Side-chain swaps in a nanobody against ribonuclease P protein component 1

The target was ribonuclease P protein component 1 from the TACK group of archaea: MITQNNIFYHELICLQTKVVDSRIKNLVGLSGKVVMETKNMLYIDDGTKVRAVPKKVSVFEFILPSGSSIKLSGVSIVGRPESRLSKMR

The starting binder was a nanobody (VHH) of 117 residues: DVQLVESGGGVVQPGGSLRLSCVASGYTVSGAYTGWYRQAPGKEREKVAHITIGGNTDYADSAKGRFTISRDESKNTVYLQMNSLRPEDTAAYYCRAAVIANLRAYWGQGTLVTVSS

Predicted structure:
């Protein structure tokens, strides 16, 4: 179960998310479900299109299964979940 | 030229089983996030199950323990095995694929499942 306490180490696939800021301005406001994650990208399905969003230039809001939300800088989630654990201090 | 074709729906008694198939063309099922959805009359469409590109599965609470999503890459097909069917499972069932290479999502036309005695 993904929570505020483990989100940095958890795979992000299936989470509802919103791009709240990005260097790529036409991605701001994109809302949808993460359907794929690579080291550097989140693929977000907005219901019709799938958008590839670079993590390190974007800020995301994730809706947790509890119904609460958390805002994360994409820099903090670059890499696969296991790599993020080793990099997180 | 992407197409999803559902089949396997029908009329069954409570406690029965059906296997739904979603045959894909124009992409490889292992390159898509695929889900089964259903819509009963007068209700909103709801997720039933999904399978990720990596093969991980998840289920709605109403489906857990009774339904199994799977895929067969050799037939380019995603299945929903439905066991212990109940009248409240009566709905149109749709498959939906978020195809990574195309950056798009696609729906099938649906297959009807009716559970009644």
């Amino acid at each position: 179960m993904i929570t505020q306490n483990n989100i940095f180490y958890h795979e992000l696939i299936c989470l509802q998310t919103k791009v709240v800021d990005s260097r790529i301005k036409n991605l701001v406001g994109l809302s949808g479900k993460v359907v794929m994650e690579t080291k550097n990208m989140l693929y977000i399905d907005d219901g019709t299109k799938v958008r590839a969003v670079p993590k390190k230039v974007s800020v995301f809001e994730f809706i947790l299964p509890s119904g609460s939300s958390i805002k994360l800088s994409g820099v903090s989630i670059v890499g696969r979940p296991e790599s993020r654990l080793s990099k997180m201090r | 030229d992407v197409q999803l074709v559902e089949s396997g729906g029908g009329v069954v008694q409570p406690g029965g089983s059906l296997r739904l198939s979603c045959v894909a063309s124009g992409y490889t099922v292992s390159g898509a996030y695929t889900g089964w959805y259903r819509q009963a009359p007068g209700k909103e469409r709801e997720k039933v199950a999904h399978i990720t590109i990596g093969g991980n599965t998840d289920y709605a609470d109403s489906a857990k323990g009774r339904f199994t999503i799977s895929r067969d890459e050799s037939k380019n097909t995603v299945y929903l095995q439905m066991n212990s069917l109940r009248p409240e499972d009566t709905a149109a069932y749709y498959c939906r694929a978020a195809v990574i290479a195309n950056l798009r999502a696609y729906w099938g036309q649906g297959t009807l499942v009716t559970v009644s005695s």

Residues are numbered sequentially along each chain, not by an antibody scheme. Every structure and binding effect described here was predicted by computer rather than measured.

The site lay mostly on strands of the target, which supplied Cys14, Lys33, Val35, Met36, Tyr43, Asp45, Val50 and Ala52. Loops added Glu11, Ile13, Gly47, Thr48 and Lys49, giving a surface that mixed hydrophobic and charged groups. The nanobody's first two binding loops, CDR1 and CDR2, met the part around target Ile13, Cys14, Val35 and Met36, while CDR3 reached across to target Tyr43, Asp45 and Val50. Each design was built from, and compared with, the best one so far, called the baseline.

Design 1. The swap L103V shortened a CDR3 leucine that rested on target Tyr43 and Val50 and shared a backbone hydrogen bond with the latter. Applied to this binder, it was predicted to be highly detrimental to binding. No reliable bound arrangement emerged. Valine branches close to the backbone and may have lacked the reach to cover this hydrophobic patch.

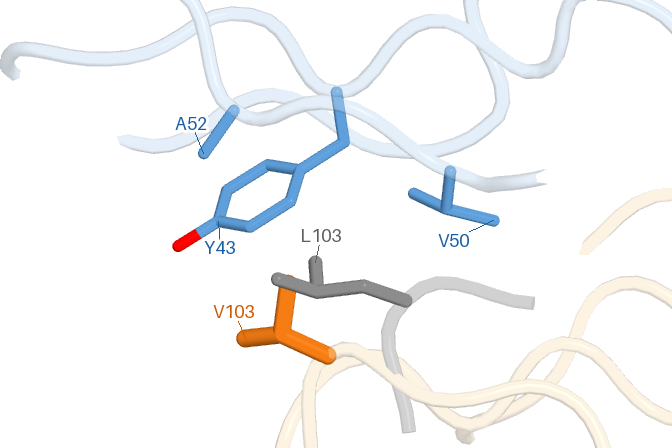
The L103V swap is shown with the old side chain in gray, the new one in orange, and target Tyr43, Val50 and Ala52 in blue. In every panel, a dashed line is a polar contact in that particular model; the discussion ignores those that don't recur across predictions.

Design 2. Y33R replaced a CDR1 tyrosine that lay against target Ile13, Cys14, Lys33 and Val35. The variant was expected to be far less able to bind, and it could not be placed with confidence. Arginine probably suited the spot poorly because it brought a positive charge to a mostly nonpolar surface beside a target lysine.

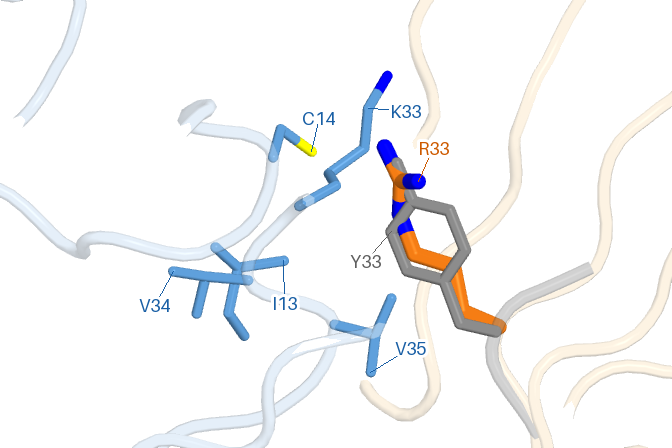
Y33R is overlaid on the earlier pose, with target Ile13, Cys14, Lys33 and Val35.

Design 3. R104L changed a CDR3 arginine that only grazed target Thr48, Lys49 and Val50. With this swap, recognition of the target was predicted to deteriorate. The binder's position became uncertain, which such faint contacts did not explain. One possibility is that this spot at the rim of the interface preferred a polar side chain.

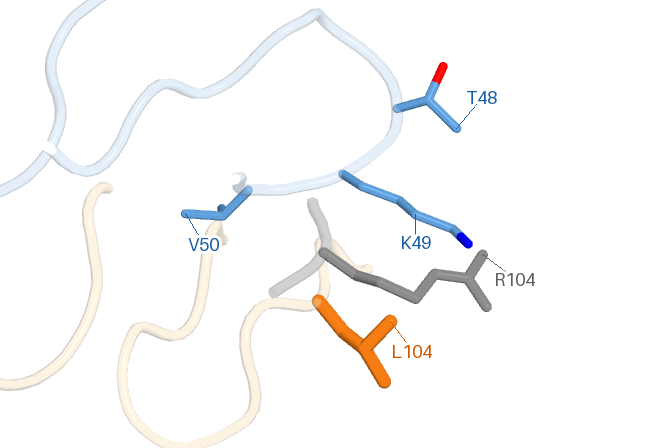
R104L is shown beside target Thr48, Lys49 and Val50.

Design 4. L103W put tryptophan in place of the CDR3 leucine lying on target Tyr43 and Val50. It yielded what was computed to be a much looser binder. The complex had no dependable geometry, perhaps because the broad double ring was too bulky for the space leucine had filled.

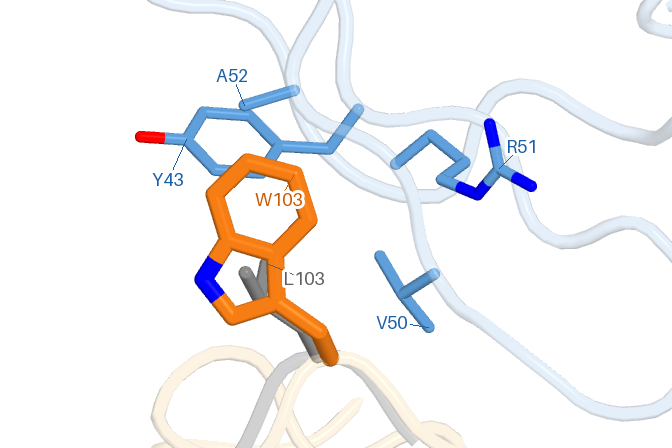
L103W is overlaid on the earlier pose, with target Tyr43, Val50, Arg51 and Ala52.

Design 5. T52L enlarged a CDR2 threonine that touched target Ile13. Modelled engagement of the target waned, and no clear binding mode remained. Although leucine is a natural partner for isoleucine, this position may have needed the compact shape or the hydroxyl of threonine.

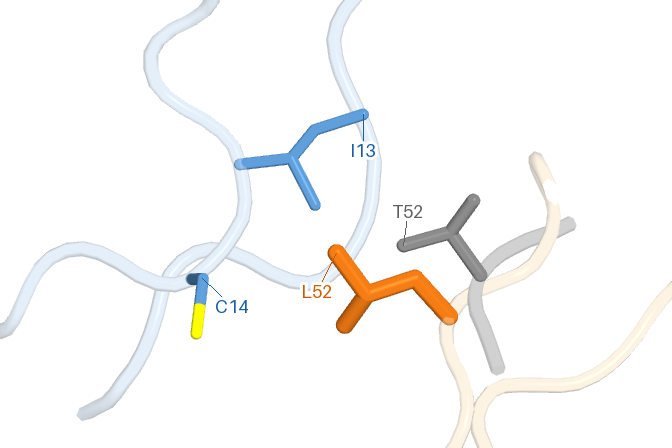
T52L is shown with target Ile13 and Cys14.

Design 6. Consider Y33F, which removed the hydroxyl from the CDR1 ring lying against target Ile13, Cys14, Lys33 and Val35. It improved predicted binding and became the baseline. The ring kept its contacts except that with target Lys33, and binder framework residue Lys47 no longer sat near that same positive charge. A plain aromatic ring probably matched the nonpolar patch better, since burying a hydroxyl without a hydrogen-bond partner is costly.

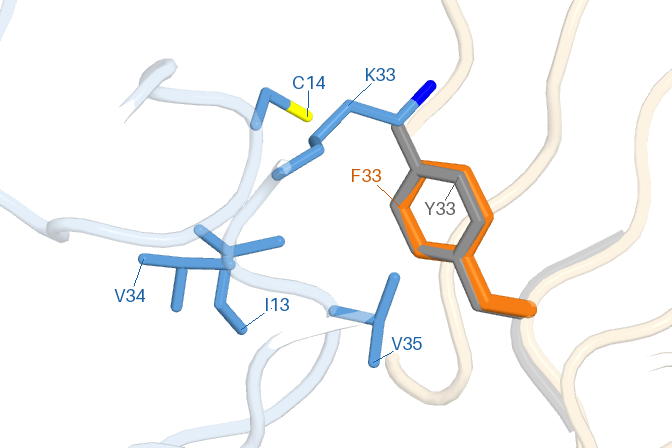
Y33F is shown among target Ile13, Cys14, Lys33 and Val35.

Design 7. L103N exchanged the CDR3 leucine on target Tyr43 and Val50 for a polar residue of similar size. The swap was predicted to be severely detrimental to binding, and it left no trustworthy placement. An amide is a poor substitute for hydrocarbon against such a surface, which suggested that this position needed nonpolar character as well as suitable dimensions.

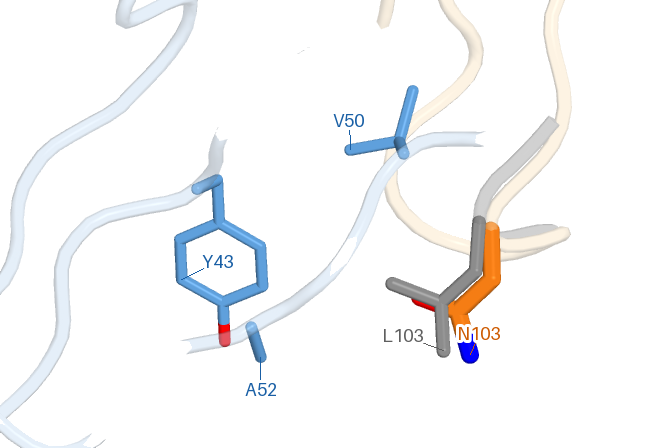
L103N is shown with target Tyr43, Val50 and Ala52.

Design 8. R104K kept the positive charge of the CDR3 arginine that brushed target Thr48, Lys49 and Val50. The variant was expected to be about as able to bind as the baseline, and it was not carried forward. Lysine made only glancing contact with target Thr48 and Val50, consistent with one long polar side chain standing in for another at the periphery.

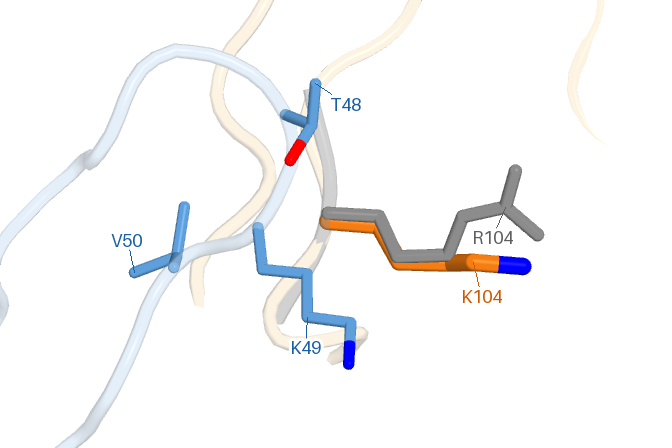
R104K is shown next to target Thr48, Lys49 and Val50.

Design 9. L103Y introduced tyrosine where the CDR3 leucine met target Tyr43 and Val50. Recognition was predicted to continue essentially unaltered, so leucine stayed. Tyrosine kept the backbone hydrogen bond and packing with target Val50 but lost target Tyr43. Binder Ala98 also lost touch with target Val35, and binder Lys47 again approached target Lys33. A single flat ring may have offered enough reach and nonpolar surface without the width of tryptophan.

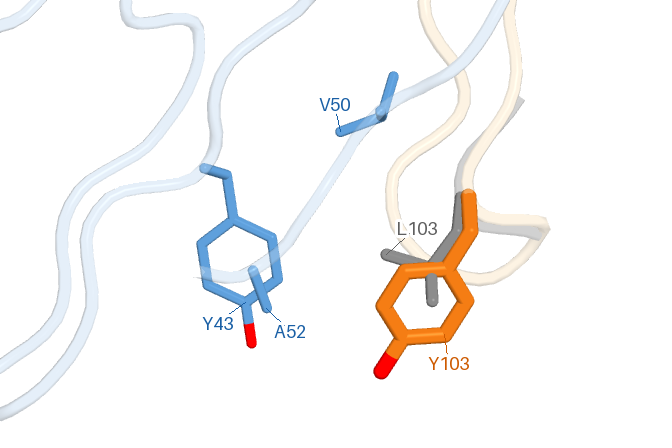
L103Y is shown alongside target Tyr43, Val50 and Ala52.

Design 10. R96A cut back a CDR3 arginine that formed a salt bridge with target Asp45 and a hydrogen bond to the backbone of target Gly47. In the calculation, it yielded a far looser binder with no well-defined position on the target. Alanine's side chain can make neither interaction, so the arginine had probably served as a polar anchor.

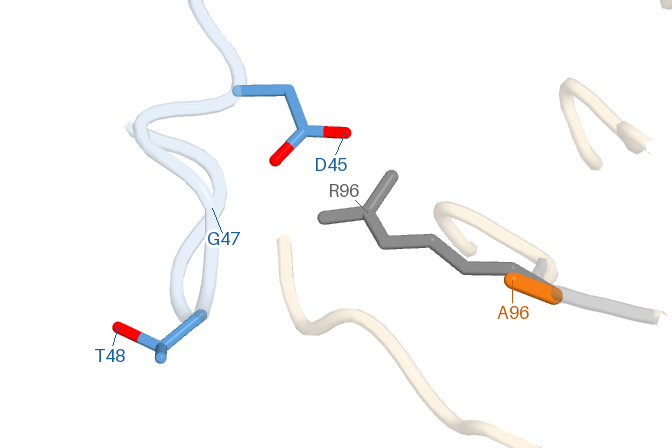
R96A is overlaid on the earlier pose, with target Asp45, Gly47 and Thr48.

Design 11. A105V enlarged a CDR3 alanine whose contact was a backbone hydrogen bond with target Thr48. Predicted engagement intensified, and the swap joined Y33F in the baseline. That hydrogen bond was no longer seen, but valine nestled against target Thr48 and Lys49. Even polar residues offer carbon surfaces, and covering these likely accounted for the gain.

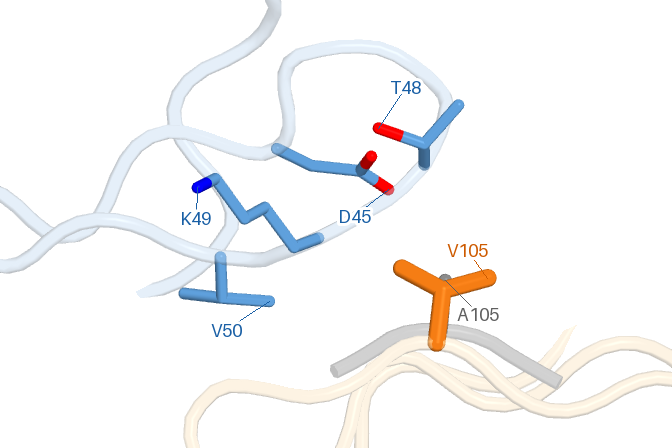
A105V is shown with target Asp45, Thr48, Lys49 and Val50.

Design 12. Consider F33E with A98D. In the baseline, CDR1 Phe33 touched target Cys14, Lys33 and Val35, while CDR3 Ala98 touched target Val35. The pair greatly worsened predicted binding, and no convincing complex formed. Stripping water from two carboxylates near a valine would be expensive, although the damage could not be assigned to either swap alone.

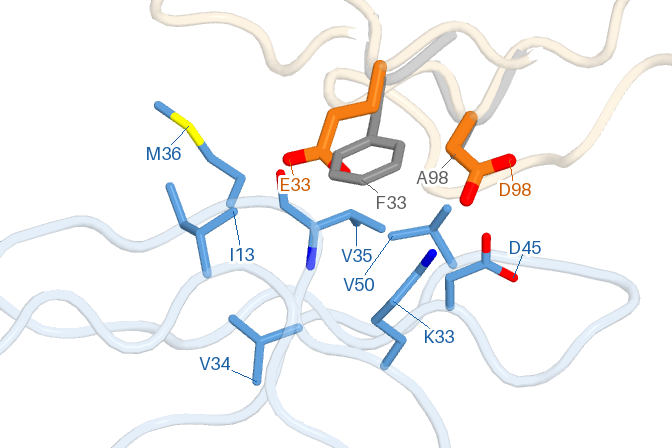
F33E and A98D are overlaid on the earlier pose, with target residues including Ile13, Lys33, Val35 and Asp45.

Design 13. T34S altered a CDR1 threonine with no persistent target contact, and I53V trimmed a CDR2 isoleucine resting on target Met36. Together they were predicted to be roughly neutral for binding, and neither was kept. Binder Ser34 stayed out of steady contact, binder Val53 still met target Met36, and binder His50 gained a hydrogen bond to target Lys33. The conservative swaps seemed to preserve the packing, while the added bond brought no evident net benefit.

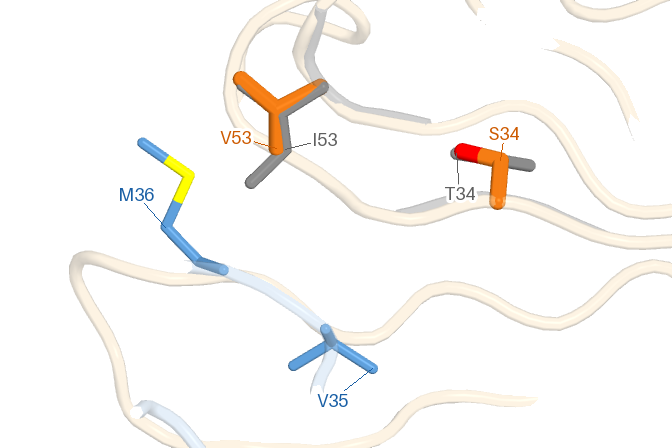
I53V and T34S are shown with target Val35 and Met36.

Design 14. V105I added a carbon to the CDR3 valine lying against target Thr48 and Lys49. The variant was expected to bind about as well as the baseline, which kept valine. Isoleucine touched the same residues, suggesting that valine already covered the useful surface.

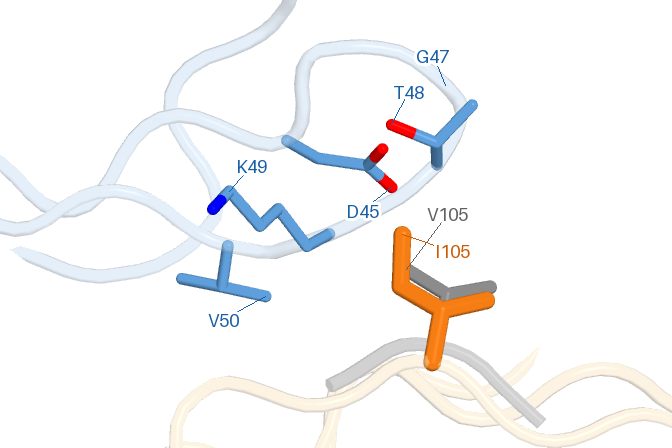
V105I is shown near target Asp45, Gly47, Thr48, Lys49 and Val50.

Design 15. F33Y restored the hydroxyl to the CDR1 ring on target Cys14, Lys33 and Val35, while R104T replaced the CDR3 arginine that now grazed only target Val50. With both made, recognition was predicted to deteriorate. Tyrosine retained target Cys14 and Val35, and threonine skimmed target Thr48, Lys49 and Val50. The decline fitted the earlier preference for phenylalanine, but threonine may also have contributed.

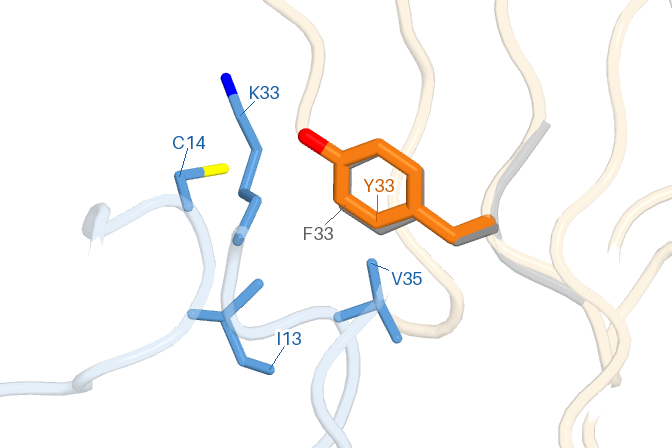
F33Y is shown with target Ile13, Cys14, Lys33 and Val35.

Design 16. R104K and V105D changed neighbors in CDR3, the arginine brushing target Val50 and the valine against target Thr48 and Lys49. They yielded a much looser binder in the prediction, with an unresolved binding mode. Because R104K alone had been about neutral on an earlier baseline, aspartate was the likelier cause. It would sacrifice nonpolar packing and might be repelled by target Asp45.

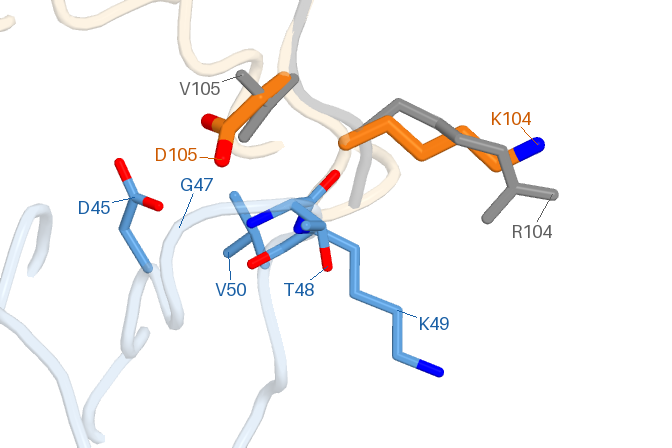
V105D and R104K are overlaid on the earlier pose, with target Asp45, Thr48, Lys49 and Val50.

Design 17. R96N replaced the CDR3 arginine bonded to target Asp45 and Gly47, and I100V shortened a CDR3 isoleucine lying on target Met36 and Tyr43. Computed engagement waned sharply, and the binder could not be positioned reliably. Loss of the salt bridge was a plausible reason, given R96A, but neither of these swaps was tested alone.

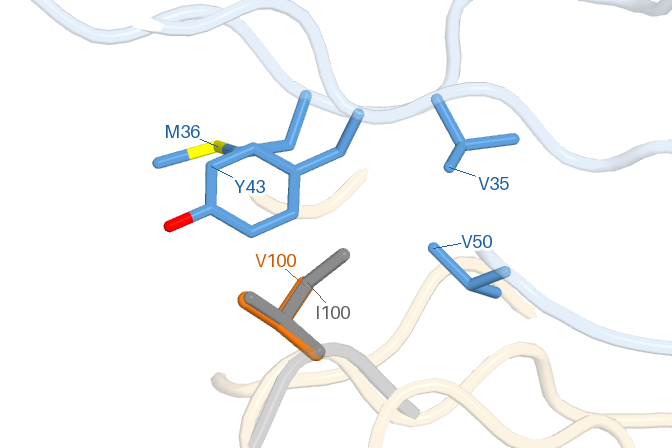
I100V is overlaid on the earlier pose, with target Val35, Met36, Tyr43 and Val50.

Design 18. Consider I100P with R104N, which replaced the CDR3 isoleucine on target Met36 and Tyr43 and the arginine grazing target Val50. The pair improved predicted binding and entered the baseline. Proline kept both of the isoleucine's partners, asparagine lightly touched target Thr48, Lys49 and Val50, and binder Ala98 gained contact with target Asp45. Proline may have stiffened the loop in a useful shape while asparagine kept the rim polar, but their contributions could not be separated.

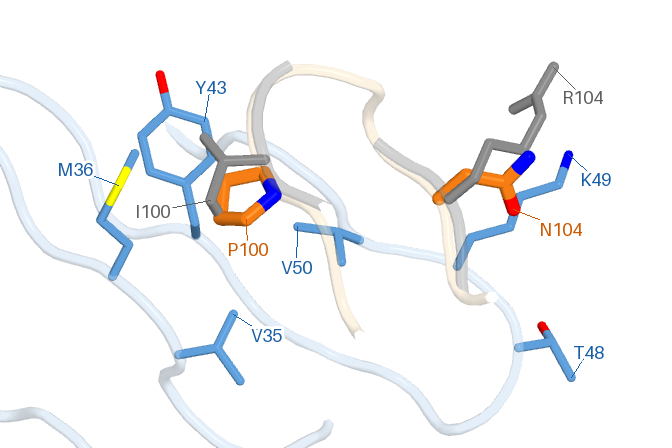
I100P and R104N are shown with target residues including Met36, Tyr43, Thr48, Lys49 and Val50.

The best design overall was design 18, carrying Y33F, I100P, R104N and A105V. It was predicted to bind far better than the starting nanobody, and its interface was modelled with confidence.

Its sequence was: DVQLVESGGGVVQPGGSLRLSCVASGYTVSGAFTGWYRQAPGKEREKVAHITIGGNTDYADSAKGRFTISRDESKNTVYLQMNSLRPEDTAAYYCRAAVPANLNVYWGQGTLVTVSS

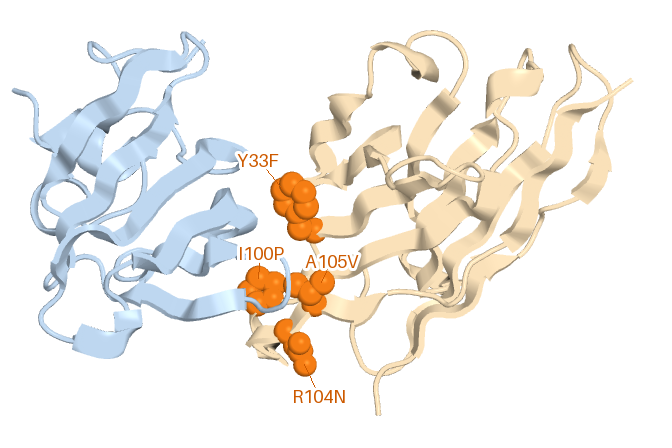
The whole final complex is shown with the target in pale blue, the binder in pale orange, and the side chains that differ from the start as orange spheres.

Against this target, the predictions favored well-fitted nonpolar contacts around one charged anchor, binder Arg96, which held target Asp45 and the backbone of target Gly47. Binder position 33 did best with phenylalanine over target Cys14 and Val35. Binder position 103 accepted leucine or tyrosine against target Val50, and position 105 favored valine or isoleucine against target Thr48 and Lys49. Proline at binder position 100 covered target Met36 and Tyr43, and was favored together with asparagine at 104, where a positive charge appeared unnecessary. Binder Thr52, Ile53 and Ala98 supplied further packing on target Ile13, Met36 and Val35, respectively.

On the binder, the predictions argued against removing Arg96, putting leucine at 52 or 104, or using valine, asparagine or tryptophan at 103. They also disfavored new charges at the packing positions 33, 98 and 105, although the evidence at 98 and 105 came only from paired swaps.